Binder design against a SnoaL-like domain-containing protein

The target is a SnoaL-like domain-containing protein from Pleomorphomonadaceae.

Target sequence: MIAKTKTALALASLLALAATPALADTGCVKLDQAAAKGLFDKWAAALPGHNADLVLAFYADGHSFKPHDRDAALTERTAIRDYWTDFVDGTPRVTLGETTVTADCGKVVKSGVKTIAVGGEEIRATFAMEFADNGGTWLITRHEITPMAN

Starting minibinder sequence: PSEEERKNEKRILKQLIEISNLIRDYLGGDKKLYGKISSRLSELAREFSKMTPEQAQVFIMLLTIFLALKSDPEAAREAFKEAEKKLKKLM

Predicted structure:
Amino acid sequence: MIAKTKTALALASLLALAATPALADTGCVKLDQAAAKGLFDKWAAALPGHNADLVLAFYADGHSFKPHDRDAALTERTAIRDYWTDFVDGTPRVTLGETTVTADCGKVVKSGVKTIAVGGEEIRATFAMEFADNGGTWLITRHEITPMAN
Amino acid sequence: PSEEERKNEKRILKQLIEISNLIRDYLGGDKKLYGKISSRLSELAREFSKMTPEQAQVFIMLLTIFLALKSDPEAAREAFKEAEKKLKKLM
Repeated sequence: MIAKTKTALALASLLALAATPALADTGCVKLDQAAAKGLFDKWAAALPGHNADLVLAFYADGHSFKPHDRDAALTERTAIRDYWTDFVDGTPRVTLGETTVTADCGKVVKSGVKTIAVGGEEIRATFAMEFADNGGTWLITRHEITPMAN
Repeated sequence: PSEEERKNEKRILKQLIEISNLIRDYLGGDKKLYGKISSRLSELAREFSKMTPEQAQVFIMLLTIFLALKSDPEAAREAFKEAEKKLKKLM
């Protein structure tokens, strides 16, 4: 049910929300729920393309990234890029389970459960993803993935 | 802005225009351009920190359009109209 709408919702959200930004007068923008949900979908669309540069374009400079198979977050740009270069070779795809999206002034947090299909394997994980407004472009500042036990 | 920042801004604008032209040609039927568009986006992505906020916005729009070219070409075509409008404002 939820899995079938990911990519289409991201693109539709981009188109639909170009016309309705909220609360610019307060010095920060608060996205509505549809736009906030679309941020994940735009990022997820880059995963199966075998191109780490395009995945990383959605991440803010200086972001922190904890992938499912590391004990601690990676913070060095080279280490993060090396990780993604290897990971995208498995043609990753993400299916969402239960998630929540909280939109605040200049900030969106999406968290919940996802299944990562990569390299012929499936990894069920909890995740948290934080996005920040950078001059009208919403970029990932933190992305943490924790694998779930059976 | 410094002389170097102005040179980077002009160079990046030309690259955005080139990518926009390639996407237009792809949507017009030249599907062999898919790999070239991907390569140009990849090269420019490595310079994201040198973009103005307005250039970064256009870049992410063009990237998002590219990611939809095969899976939802009608949505990509509609989004491309808006990206062209924003890009023209930077010229």

All structures and binding effects here are computed predictions, not laboratory measurements.

Problem 1. Characterise the predicted effect on binding of K to R at position 7, in the binder's first helix.

Solution. Neutral: predicted binding is essentially unaltered. Neither side chain makes lasting contact with the target, so exchanging these positive residues probably matters little. The starting design remains the incumbent.

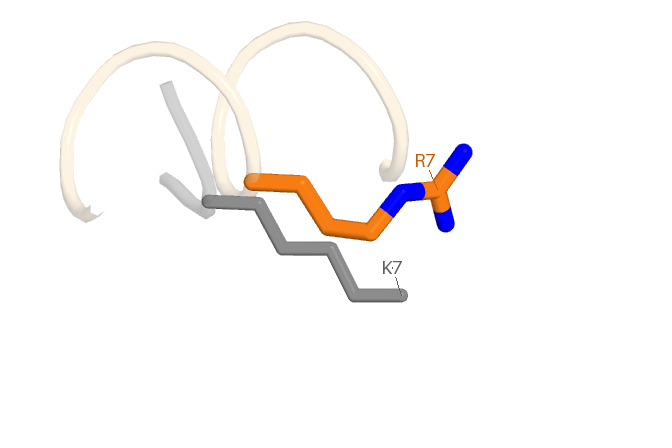
K to R at position 7, with the old side chain gray and the new one orange; target residues, blue in close-ups, are too distant to appear. Each close-up shows one of several predicted models, with close polar atoms joined by dashes; the discussion ignores those that don't recur across predictions.

Problem 2. Should I expect I to V at position 60, with A to L at position 79, to leave binding intact or change it?

Solution. Expect a change, much for the worse. I60, in binder helix 3, rests against target T137, and A79, in helix 4, against target L15. The variant cannot be placed reliably on the target. Shrinking one side chain may leave a gap and enlarging the other may cause crowding, but their effects cannot be separated. Neither is kept.

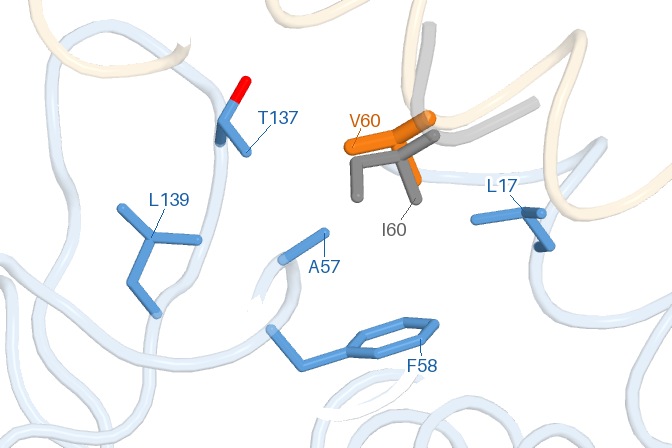
I to V at position 60, with target L17, A57, F58, T137 and L139.

Problem 3. Is the variant with R to Y at position 46 predicted to bind more tightly or more loosely than the incumbent?

Solution. Far more loosely, in the model. R46, in binder helix 2, lies against target D53 and forms a salt bridge with it, despite the like charge of target R81 nearby. Tyrosine holds no lasting contact, and binder S42 also loses its hydrogen bond to target N51. Disengaging from this polar patch probably explains the loss. The incumbent stays.

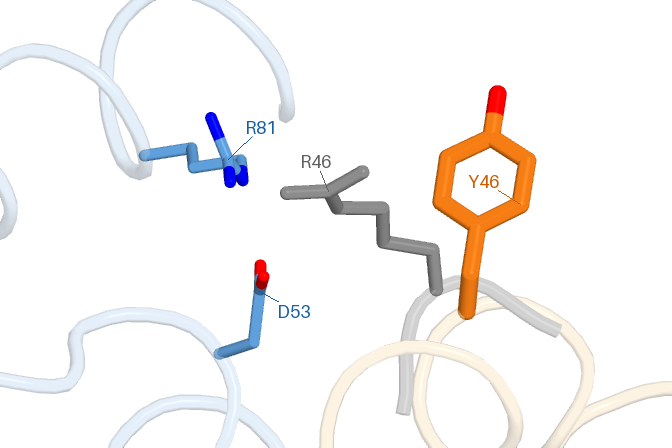
R to Y at position 46, with target D53 and R81.

Problem 4. Characterise the predicted effect of Q to R at position 57 with L to M at position 63, both in binder helix 3.

Solution. Strongly unfavourable: predicted binding suffers. Q57 makes a backbone hydrogen bond with target T137, whereas arginine only brushes G135, G136 and T137. Methionine retains leucine's contacts with target L54 and F58 and adds A57, but binder T64 loses target L14. The helix may sit less well, through either mutation or both. The pair is dropped.

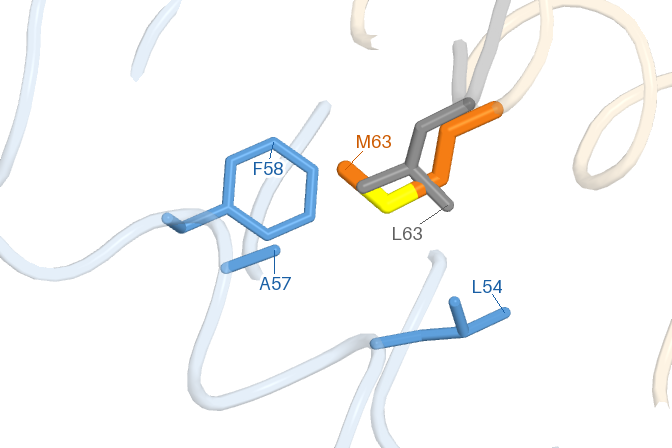
L to M at position 63, with target L54, A57 and F58.

Problem 5. Should I expect A to R at position 56, in binder helix 3, to leave binding intact or change it?

Solution. Expect a change for the better. Alanine only grazes target T137, while arginine hydrogen-bonds to target N134. Its length and hydrogen-bond donors plausibly let it reach a polar partner that alanine cannot. This variant becomes the incumbent.

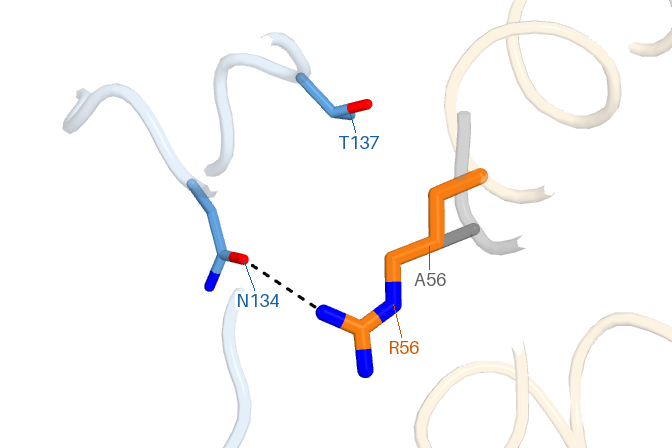
A to R at position 56, with target N134 and T137.

Problem 6. Is the variant with S to N at position 38 and T to V at position 64 predicted to bind more tightly or more loosely than the incumbent?

Solution. More tightly, in the model. In the incumbent, S38 of helix 2 only skims target N51 and L54; the longer asparagine hydrogen-bonds to N51. In helix 3, valine keeps threonine's contacts with target L14 and K42 and adds F58. Replacing a hydroxyl with a methyl group probably suits these largely nonpolar neighbours. Binder S42 also settles against target D53. Neither mutation can be credited alone, and both join R56 in the new incumbent.

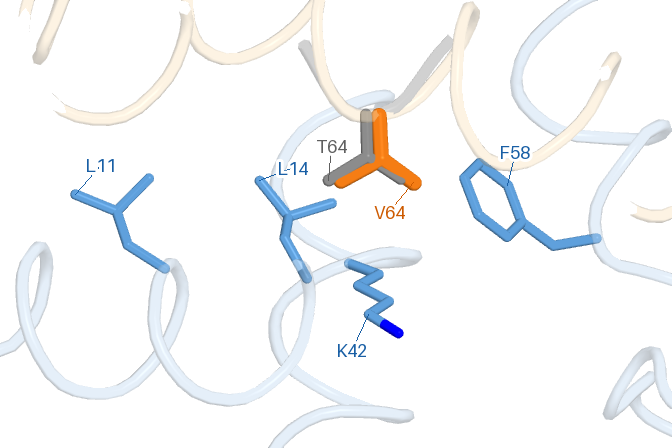
T to V at position 64, with target L11, L14, K42 and F58.

Problem 7. Characterise the predicted effect of L to K at position 63 with L to A at position 67.

Solution. Strongly unfavourable: predicted binding falls sharply. These leucines lie a turn apart on binder helix 3, with L63 against target L54 and F58, and L67 against target A45, A46 and F58. The variant has no dependable bound arrangement. A charge at one site and a smaller side chain at the other could each disrupt this hydrophobic patch. Both leucines stay.

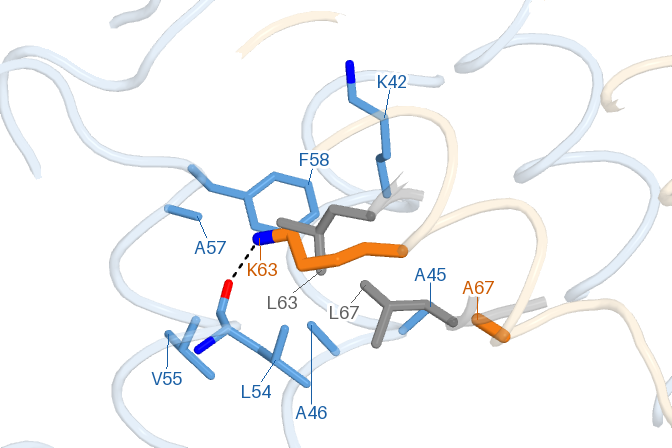
L to K at position 63 and L to A at position 67, with target residues including A45, A46, L54 and F58.

Problem 8. Should I expect R to H at position 46, with I to V at position 65, to leave binding intact or change it?

Solution. Expect it to remain about intact. Histidine gives up the salt bridge but still lies against target D53 and hydrogen-bonds to it. In helix 3, valine loses isoleucine's faint touch on target L14, and binder A79 loses L14 too. Set beside round 3, this suggests that position 46 needs a polar contact with D53, though not necessarily a salt bridge. The incumbent stays.

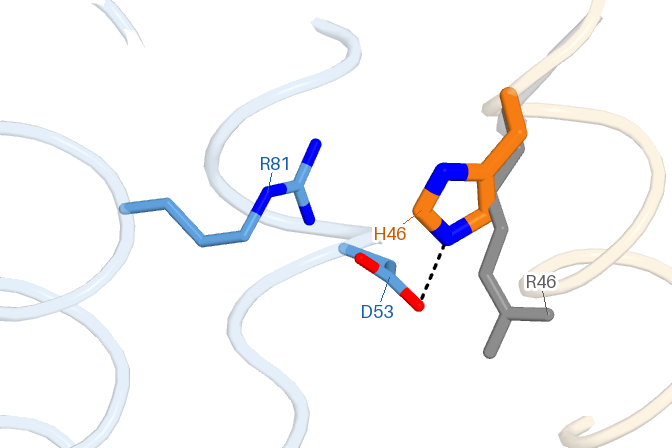
R to H at position 46, with target D53 and R81.

Problem 9. Is the variant with R to H at position 56 and L to D at position 67 predicted to bind more tightly or more loosely than the incumbent?

Solution. Far more loosely, as modelled, with no trustworthy placement on the target. In this incumbent, R56 only grazes target N134 and T137, so its earlier hydrogen bond looks uncertain. L67 sits against target A45, A46 and F58, where a charged aspartate would be poorly accommodated. That is the likelier cause, although the round does not isolate it. Neither mutation is kept.

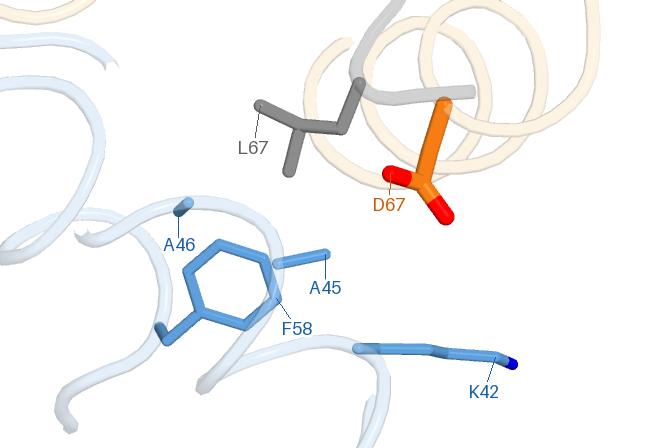
L to D at position 67, with target K42, A45, A46 and F58.

Problem 10. Characterise the predicted effect of A to S at position 76, in binder helix 4.

Solution. Neutral: predicted binding hardly moves. Alanine makes marginal contact with target L11, and serine makes none that persists, so there is apparently little to lose. The incumbent stays.

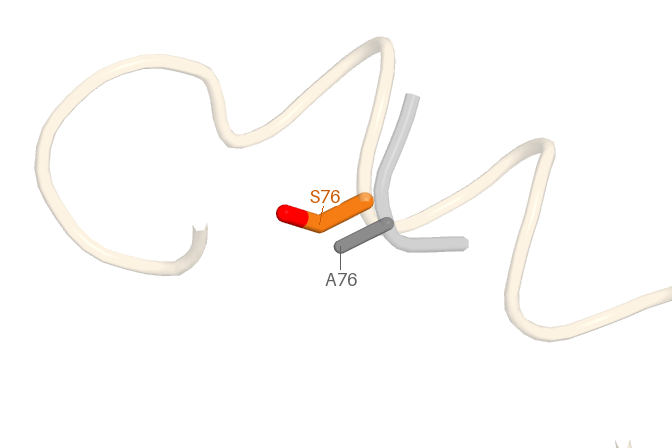
A to S at position 76, with no target residue near enough to draw.

Problem 11. Should I expect L to M at position 41, in binder helix 2, to leave binding intact or change it?

Solution. Expect it to stay much the same. Flexible methionine nestles against target L54, which leucine only brushes. Meanwhile, binder D72 loses target L11 and binder A79 loses target L14, perhaps offsetting the gain. The mutation is not adopted.

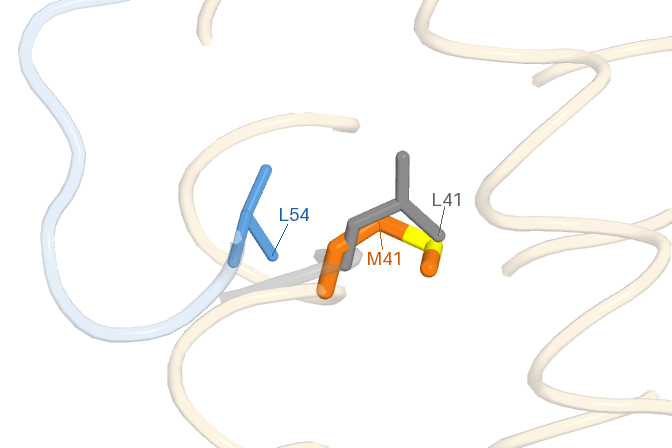
L to M at position 41, with target L54.

Problem 12. Is the variant with N to L at position 38 and A to F at position 75 predicted to bind more tightly or more loosely than the incumbent?

Solution. Much more loosely, by prediction. Leucine cannot make asparagine's hydrogen bond to target N51 and leans on L54 instead. In helix 4, phenylalanine trades alanine's contact with target L11 for A10 and L14. Binder E78 gains target L11, but binder S42, F66 and D72 lose their packing against target D53, L54 and L11, respectively. The missing bond, the bulky ring or both may shift the fit. The pair is dropped.

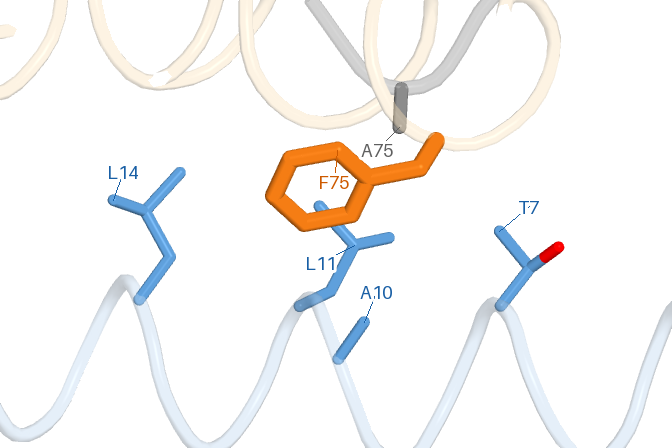
A to F at position 75, with target T7, A10, L11 and L14.

Problem 13. Characterise the predicted effect of L to E at position 67.

Solution. Strongly unfavourable: predicted binding drops steeply, and no convincing complex emerges. This single mutation isolates position 67. Glutamate probably cannot replace leucine against target A45, A46 and F58, whose side chains offer nothing to compensate for burying a charge. L67 stays.

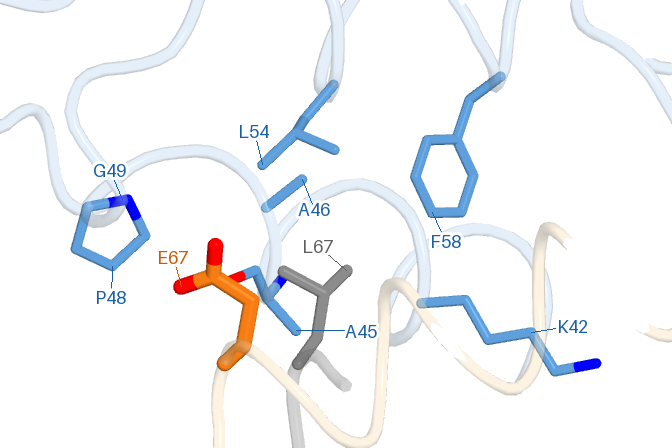
L to E at position 67, with target residues including K42, A45, A46 and F58.

Problem 14. Should I expect F to Y at position 48, with L to V at position 67, to leave binding intact or change it?

Solution. Expect a large change for the worse. Tyrosine, in helix 2, keeps phenylalanine's contact with target L139. Valine still meets target A45 and A46 but no longer reaches F58, while binder F59 gains target A57. Position 67 may need leucine's reach as well as its hydrophobicity, though tyrosine's added hydroxyl could also contribute. Neither mutation is kept.

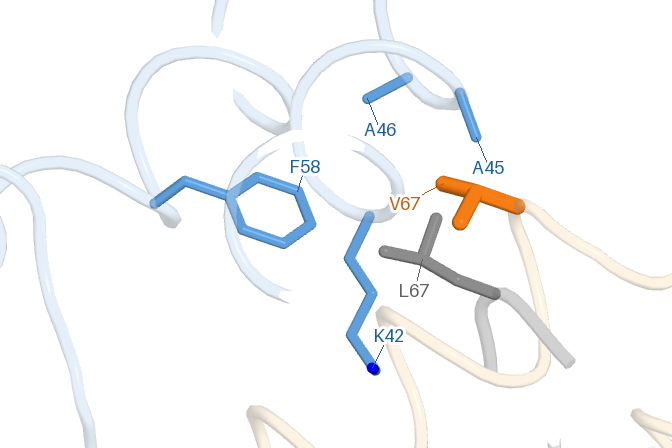
L to V at position 67, with target K42, A45, A46 and F58.

Problem 15. Is the variant with Q to K at position 57 predicted to bind more tightly or more loosely than the incumbent?

Solution. Neither; it is predicted to bind about as well. Lysine keeps glutamine's contact with target G136 but loses the hydrogen bonds to G135 and T137. Binder A75 and A79 also lose target L11 and L14, respectively. The contacts do not explain why this costs so little. The incumbent stays.

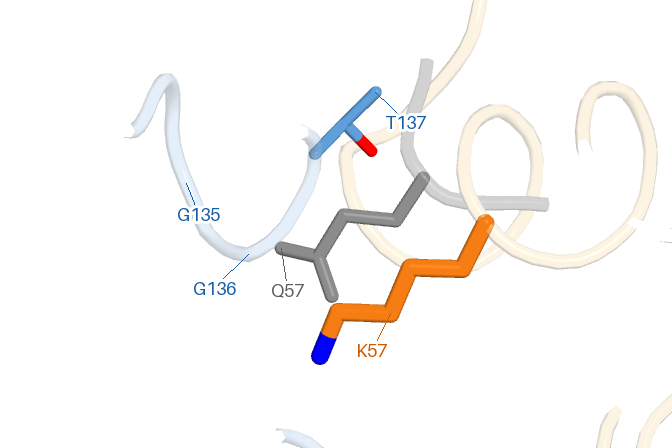
Q to K at position 57, with target G135, G136 and T137.

Problem 16. Characterise the predicted effect of L to K at position 67.

Solution. Strongly unfavourable: predicted binding is much weaker, and the model finds no reliable way to seat the binder. Leucine's patch of target A45, A46 and F58 thus appears to reject positive charge as well as negative, pointing to a need for nonpolar packing. The mutation is discarded.

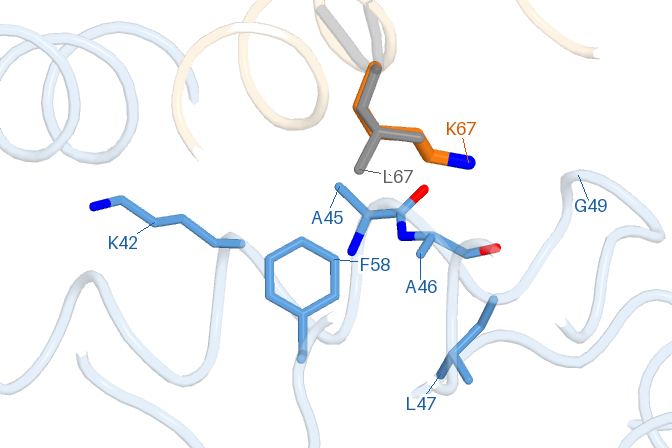
L to K at position 67, laid onto the earlier design's pose, with target residues including K42, A45, A46 and F58.

The best design overall is the incumbent from round 6, carrying S to N at position 38, A to R at position 56 and T to V at position 64. It is predicted to bind far better than the starting design, with a confidently modelled interface.

Final sequence: PSEEERKNEKRILKQLIEISNLIRDYLGGDKKLYGKINSRLSELAREFSKMTPEQRQVFIMLLVIFLALKSDPEAAREAFKEAEKKLKKLM

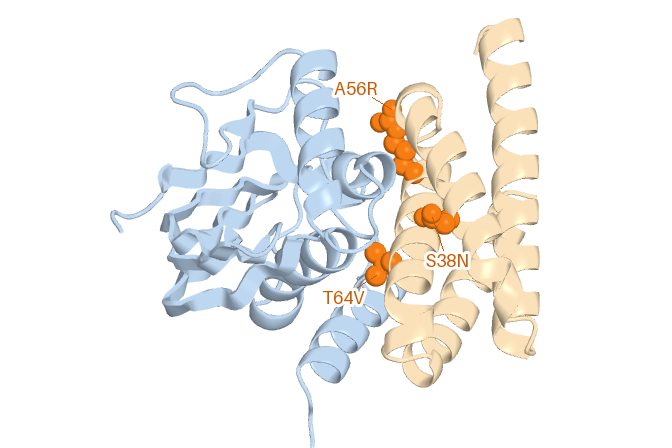
The whole final complex, with the target pale blue, the binder pale orange and side chains that differ from the start as orange spheres.

The predictions favour a hydrophobic face on binder helix 3, with L63, V64 and L67 around target F58, and F66 against target L54. Leucine at 67 has the clearest support: either charge there alone greatly weakens predicted binding, as do smaller residues in paired mutations. Binder F48 and I60 add nonpolar contacts with target L139 and T137.

On helix 2, the predictions favour polar partners for target N51 and D53: asparagine at 38, serine at 42, and arginine or possibly histidine at 46, but not tyrosine. Arginine is preferred to alanine at 56, near target N134, while 57 accepts glutamine or lysine. Alanines at 75 and 79 sit against target L11 and L14, and enlarging them looks risky, though this is tested only in pairs. The substitutions tried at 7, 41, 65 and 76 make little predicted difference. Above all, the predictions favour keeping charge out of the hydrophobic patch and preserving the polar contact with target D53.